Side-chain swaps in a minibinder against a Flavobacterium DUF6881 protein

The starting design was a 71-residue helical minibinder that lay with its second helix across the strands and loops of the target, a DUF6881 domain-containing protein from Flavobacterium.

Target: MKYYKINWTHEFIEEPFLVFIEINENGFEEKKIEFYKDSVIKIASNDFERETFLNPDKFYIEDYNYQSYKERISAVEISKIYFNMEWEKAIHMQCTNMPL

Starting binder: SIPVADLPVDERRRLFRVFLRSQGYDLDEEEVVRLFFRYKITGGRAEARAAGRRLPRSLAAELEQAAALLQ

Here is the predicted structure of the unmutated complex.
Amino acid sequence: MKYYKINWTHEFIEEPFLVFIEINENGFEEKKIEFYKDSVIKIASNDFERETFLNPDKFYIEDYNYQSYKERISAVEISKIYFNMEWEKAIHMQCTNMPL
Amino acid sequence: SIPVADLPVDERRRLFRVFLRSQGYDLDEEEVVRLFFRYKITGGRAEARAAGRRLPRSLAAELEQAAALLQ
Repeated sequence: MKYYKINWTHEFIEEPFLVFIEINENGFEEKKIEFYKDSVIKIASNDFERETFLNPDKFYIEDYNYQSYKERISAVEISKIYFNMEWEKAIHMQCTNMPL
Repeated sequence: SIPVADLPVDERRRLFRVFLRSQGYDLDEEEVVRLFFRYKITGGRAEARAAGRRLPRSLAAELEQAAALLQ
């Protein structure tokens, strides 16, 4: 497993600005956290896809290198521990905020 | 031949514009780039869900199909 953080700096209203992903040994997404404006968080895993979905395409970190006057995208590899902390926080927030 | 996923990113964005035209969208370059990254990050499925449509195939598969139409 490998773990990545994607920063998407922009002023768009409906796009995520921060994403954390877990990538399996075949290069595909297993878990994902998307951070949106107004403290909205969306998650996806093999067991849970409601507001966002795992990308079925293979992950290439080099694709996340772009800059213009409207947006910037960058990606870095992160530790398993860092990802798991963010994942557990996101799961907790989803359980607290989910309607019954 | 070279899989679409291995093409330079600017070529993949050009194919993404072809895909968008096939869906009825003729957008400016800034909008194409924004939607390209939306599809890569969210998997593109969110746009279809609210309308009750079938979820789109993978972006890579749609771009392969767009490339074939240009031949």

All structures and outcomes here were predicted by a model, and real binding could differ.

The binder's Phe37 and Ile41 rested on the target's Trp8, while its Arg34, Arg38 and Lys40 paired with nearby acids. The binder's first and third helices flanked this patch, and the start of its fourth hydrogen-bonded to the target's Asp57. Each design below was compared with the baseline, the best up to that point. Swaps always refer to binder residues.

The first design was Arg13→Tyr + Phe37→Met. Arg13 had leaned on the target's Tyr66, and Phe37 on its Trp8, Tyr66 and Ile73. The calculation disfavored the pair and found no reliable pose. Flexible methionine may fill that aromatic patch poorly, though either swap could be responsible.

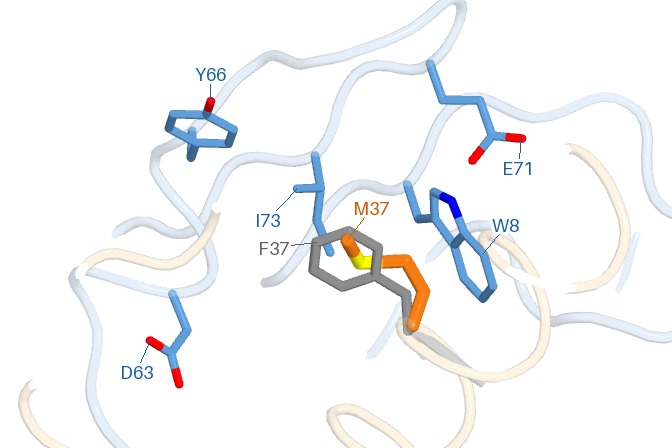
Phe37→Met near target Trp8, Tyr66 and Ile73, with the old side chain gray, the new one orange and target residues blue. The close-ups each come from a single predicted structure, whose polar contacts are dashed; the description keeps to bonds found in a majority of the models.

Phe37→His + Ile41→Asp changed two residues lying on the target's Trp8; Ile41 also made a backbone hydrogen bond to target Lys32. This design underperformed badly in silico and could not be placed with confidence. Burying polar groups, especially a carboxylate, on a hydrophobic surface was probably costly.

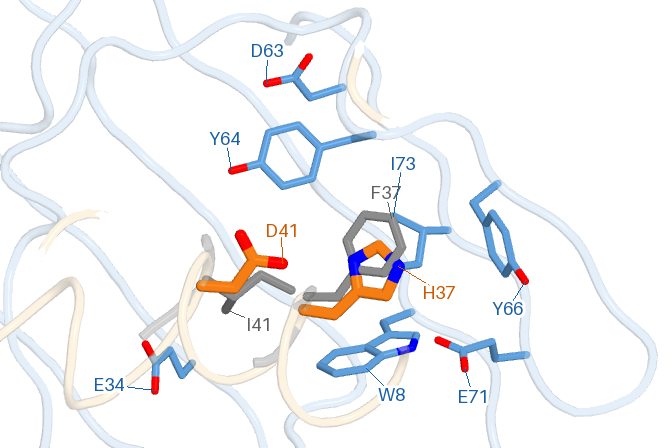
Phe37→His + Ile41→Asp, overlaid on the earlier pose, near target Trp8, Glu34 and Tyr66.

In Ala5→Phe + Arg38→Ile, the alanine had grazed target Tyr60 and the arginine had formed a salt bridge with target Glu15. The result was disfavored by the calculation. Phe5 packed against Tyr60 and Ile38 still touched Glu15, but the missing charge pair may have outweighed that packing.

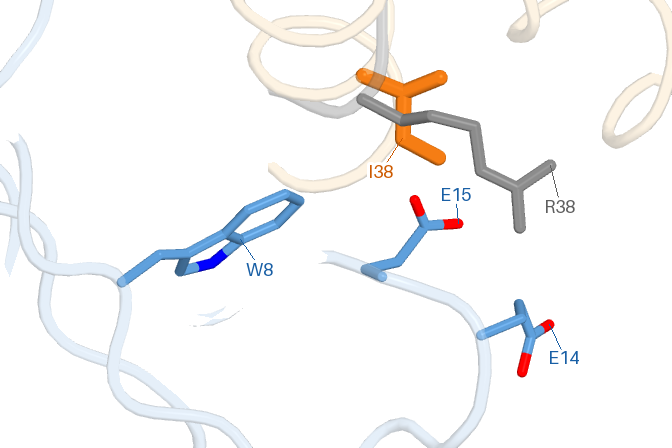
Arg38→Ile beside target Trp8, Glu14 and Glu15.

Arg12→Phe + Phe37→Leu replaced a salt-bridge partner of target Asp63 and the ring on target Trp8. It was strongly disfavored by the calculation, with no dependable pose. Leucine is hydrophobic, but perhaps lacks the broad face this patch needs.

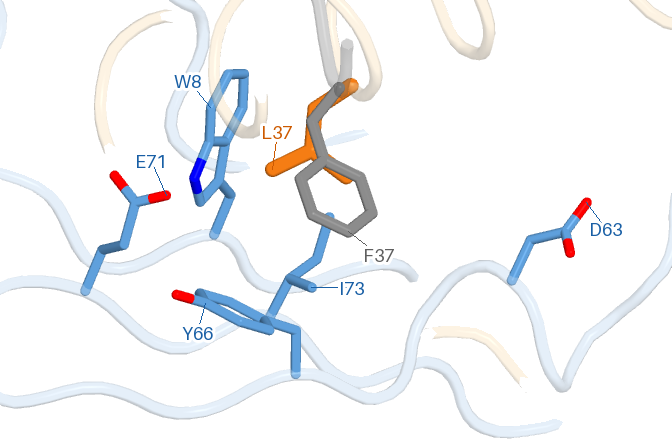
Phe37→Leu near target Trp8, Tyr66 and Ile73.

Arg12→Gln + Phe37→Trp altered the same salt bridge and ring. This combination outperformed the start in silico and became the baseline. Trp37 kept the phenylalanine's partners and also reached target Tyr64, while Gln12 only brushed Asp63. The larger ring likely covered the patch better, and the Arg12 salt bridge appeared dispensable.

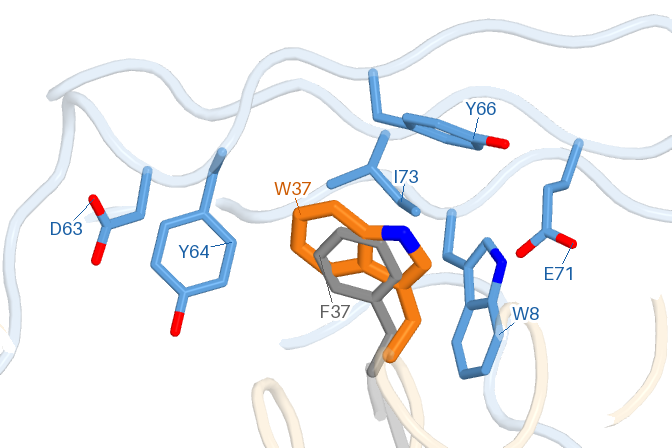
Phe37→Trp among target Trp8, Tyr64, Tyr66 and Ile73.

Next came Glu30→Asp + Arg45→Asn. Glu30 had bonded to the target's Tyr69 and Lys70, while Arg45 lay on its Phe53 and Pro56 and hydrogen-bonded to its Leu54 backbone. The calculation was indifferent, so the baseline stayed. Asp30 kept the Lys70 salt bridge and Asn45 packed and hydrogen-bonded with Phe53, which apparently sufficed.

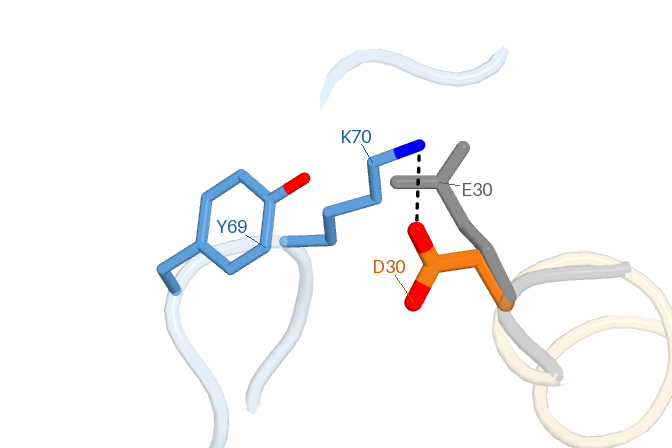
Glu30→Asp beside target Tyr69 and Lys70.

With Gln12→Asn + Val33→Tyr, the outgoing residues had skimmed target Asp63 and packed on target Tyr66, respectively. The design underperformed in silico. Asn12 had no lasting contact, whereas Tyr33 reached the target's Trp8, Phe12, Tyr69, Arg72 and Ile73. However, Trp37 lost Tyr66 and Glu30 lost Lys70, suggesting that the added bulk displaced its neighbors.

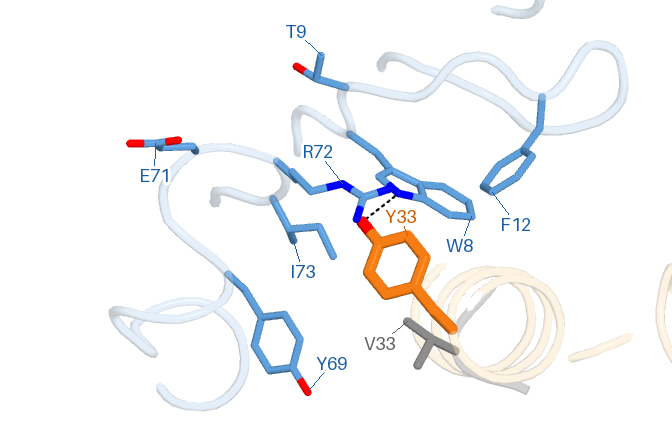
Val33→Tyr near target Trp8, Phe12, Tyr69 and Ile73.

Arg13→Ile + Ala60→Glu involved an arginine that by then scarcely met target Tyr66 and an alanine whose backbone bonded to target Asp57. The calculation favored it, and both swaps were carried forward. Ile13 packed on Tyr66, a plausible hydrophobic gain. Glu60 kept the backbone bond and packed against Asp57 despite their like charges, so its own contribution was unclear.

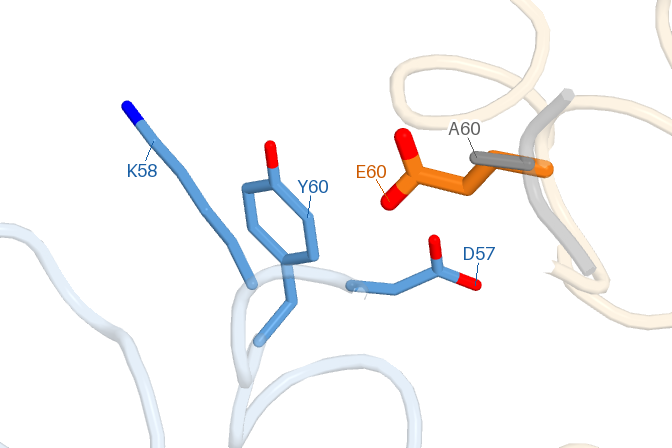
Ala60→Glu near target Asp57, Lys58 and Tyr60.

Leu7→Phe + Trp37→Tyr exchanged a leucine at the fringe of target Asp63 and the tryptophan in the aromatic patch. In silico, it underperformed the baseline. Phe7 found no stable partner. Tyr37 hydrogen-bonded to the Asp63 backbone but lost target Tyr64, and binder Thr42 slipped off target Pro16 and Glu34. The new bond seemingly did not repay the lost packing.

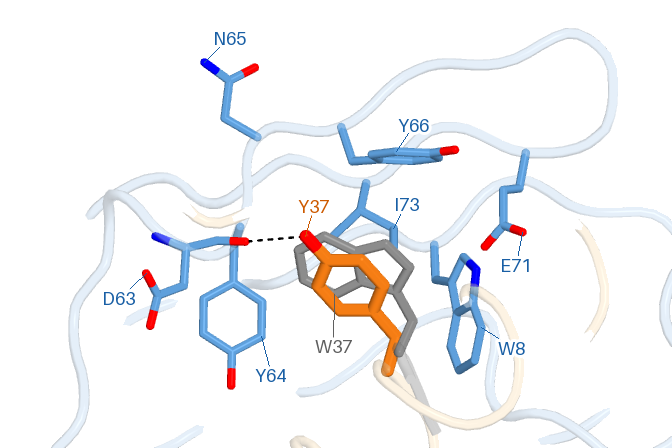
Trp37→Tyr among target Trp8, Asp63, Tyr64 and Tyr66.

Trp37→Leu + Lys40→Arg changed that tryptophan along with a lysine contacting the target's Asn55, Asp63 and Tyr64. The calculation disfavored this heavily. Arg40 reproduced the lysine's contacts, whereas Leu37 lost target Tyr64 and Tyr66, making the missing ring the likelier cause.

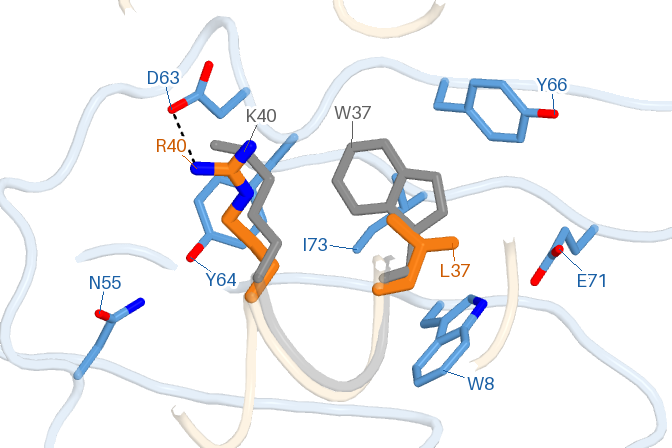
Trp37→Leu + Lys40→Arg near target Trp8, Asp63, Tyr64 and Tyr66.

Before Ile41→Tyr + Leu59→Lys, the isoleucine sat on target Trp8 and Val19, and the leucine's backbone bonded to target Asp57. The variant underperformed by a wide margin in silico, leaving its pose uncertain. Tyrosine may have been too large for that site, or lysine may have unsettled the fourth helix.

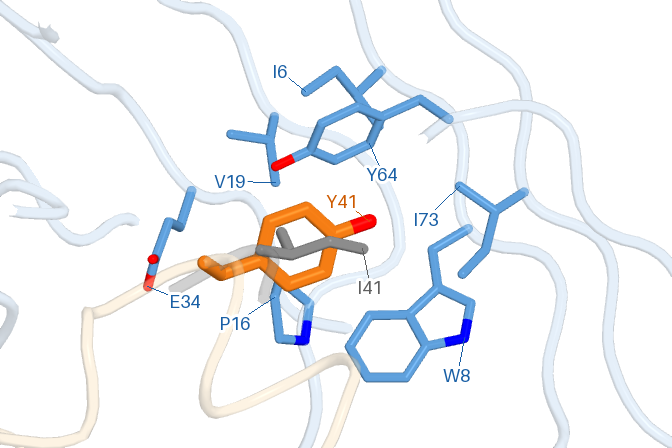
Ile41→Tyr near target Ile6, Trp8 and Val19.

Ile2→Pro + Glu30→Pro replaced a residue with no regular target contact and one resting against target Lys70. The prolines were favored by the calculation and joined the baseline. Pro2 stayed clear, Pro30 still packed on Lys70, and binder Ala46 gained target Phe53. These contacts explain little; proline may have stiffened the binder's N-terminus or the start of its second helix.

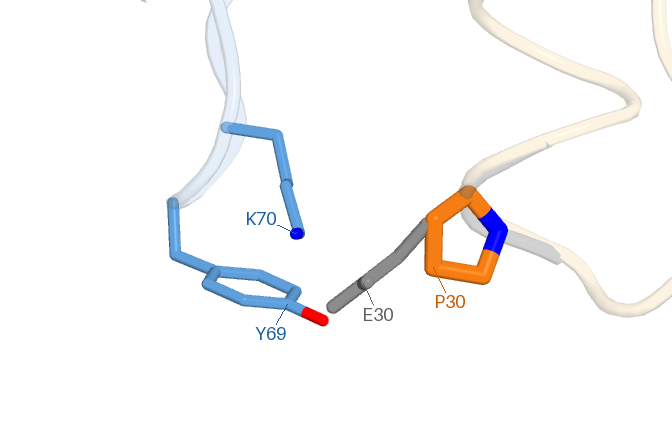
Glu30→Pro beside target Tyr69 and Lys70.

Gly43→Glu + Arg45→Glu affected a loop glycine just touching target Asn55 and Pro56, and the arginine on target Phe53. It was sharply disfavored by the calculation, and no trustworthy pose emerged. The turn may need glycine's flexibility, or the new acids may have been repelled by the target's nearby Glu49.

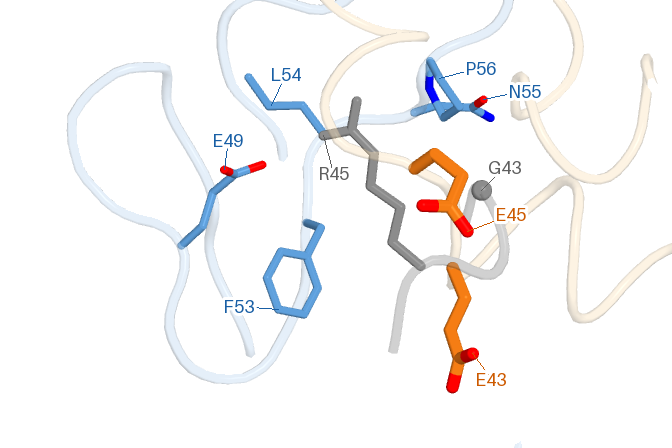
Gly43→Glu + Arg45→Glu, overlaid on the earlier pose, near target Glu49, Phe53, Asn55 and Pro56.

In Asp10→Glu + Leu27→Ala, the aspartate had only grazed target Tyr66, and the leucine had no consistent partner. The design matched the baseline in silico and was not kept. Glu10 remained marginal and Ala27 stayed off the target, as might be expected of peripheral positions.

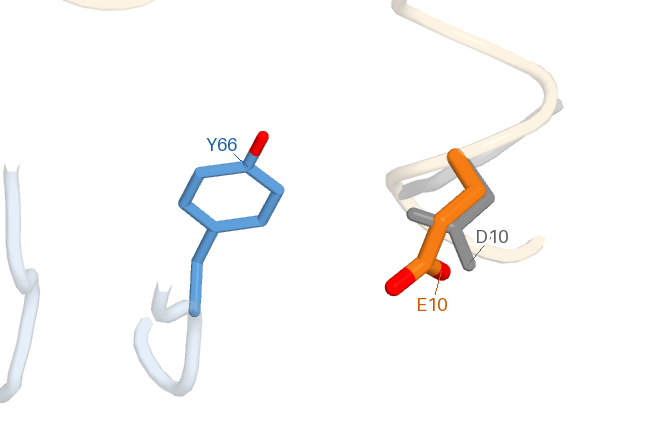
Asp10→Glu beside target Tyr66.

Asp10→Glu + Glu62→Ala paired the same swap near target Tyr66 with one at a fourth-helix residue lacking steady contact. The calculation showed no real preference, and the baseline stood. Neither new side chain gripped the target, which probably explains the tie.

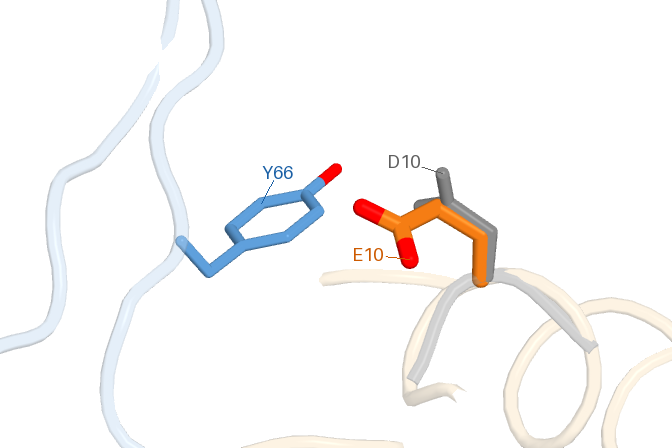
Asp10→Glu with target Tyr66.

Leu27→Ala + Ala51→Glu concerned two residues outside the interface. Performance in silico was essentially unchanged, so neither was adopted. Both replacements stayed away from the target, and lost packing by binder Arg38, Ile41 and Ala46 apparently mattered little.

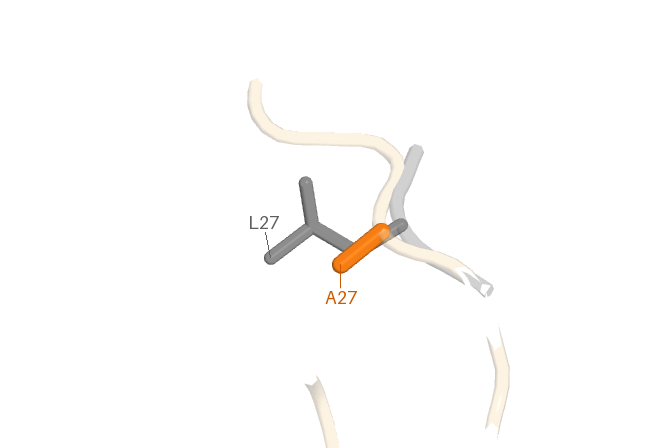
Leu27→Ala, with no target residue near enough to draw.

Arg45→Phe + Arg54→Glu removed the arginine engaging target Phe53, Leu54 and Pro56, plus a loop arginine with no persistent contact. The calculation neither favored nor disfavored it, leaving the baseline in place. Phe45 barely reached Phe53 and Glu54 made no steady contact. As with Asn45, this suggested that position 45 did not require arginine.

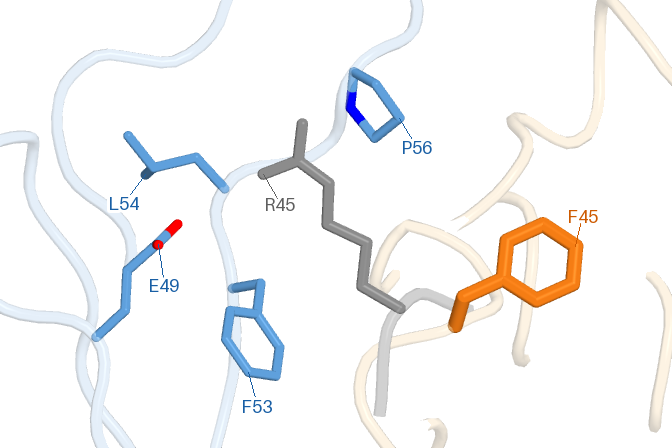
Arg45→Phe near target Glu49, Phe53, Leu54 and Pro56.

For Val9→Ala + Arg34→Met, the valine had packed on target Asp63, while the arginine lay on target Phe12 and formed a salt bridge with target Glu15. The design underperformed severely in silico. Met34 preserved the packing without the charge pair, and Ala9 only skimmed Asp63 and target Tyr66. The lost salt bridge was a likely cause, though reduced packing at position 9 may have contributed.

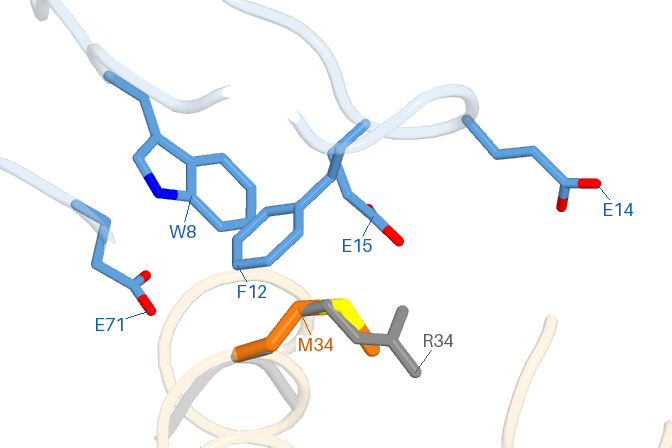
Arg34→Met near target Phe12, Glu14 and Glu15.

The best design overall carried Ile2→Pro + Arg12→Gln + Arg13→Ile + Glu30→Pro + Phe37→Trp + Ala60→Glu. It far outperformed the start in silico, with a confidently predicted interface.

Final binder: SPPVADLPVDEQIRLFRVFLRSQGYDLDEPEVVRLFWRYKITGGRAEARAAGRRLPRSLEAELEQAAALLQ

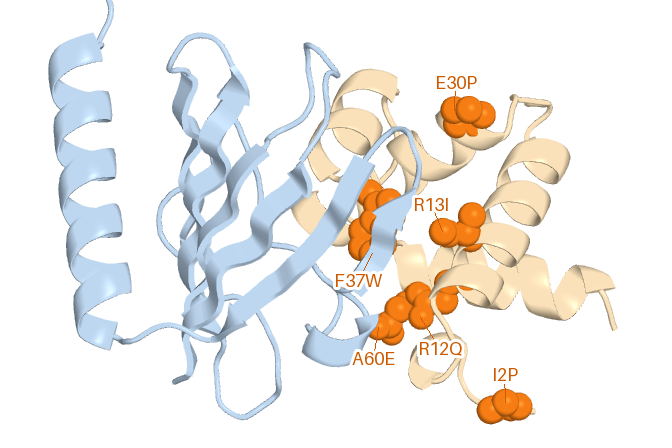
The final complex, with the target pale blue, the binder pale orange and side chains differing from the start as orange spheres.

Since the swaps came in pairs, the lessons for individual positions are inferences. The predictions favor a large aromatic at binder position 37, with tryptophan spanning the target's Trp8, Tyr64, Tyr66 and Ile73. Around it they favor compact hydrophobic side chains: Ile13 and Val33 on target Tyr66, and Ile41 on target Ile6, Trp8 and Val19. They also favor positive charges at the rim, with binder Arg34 and Arg38 facing target Glu15 and binder Lys40 facing target Asp63.

In the final model, binder residues 58 to 60 hydrogen-bonded to target Asp57 and the third helix covered target Phe53. Position 30 accepted proline, while positions 10, 27, 51, 54 and 62 tolerated the swaps tried. The predictions argue against smaller side chains at 37, bulky rings at 33 or 41, an acid at 41, acids together at 43 and 45, and removing the positive charge at 34 or 38.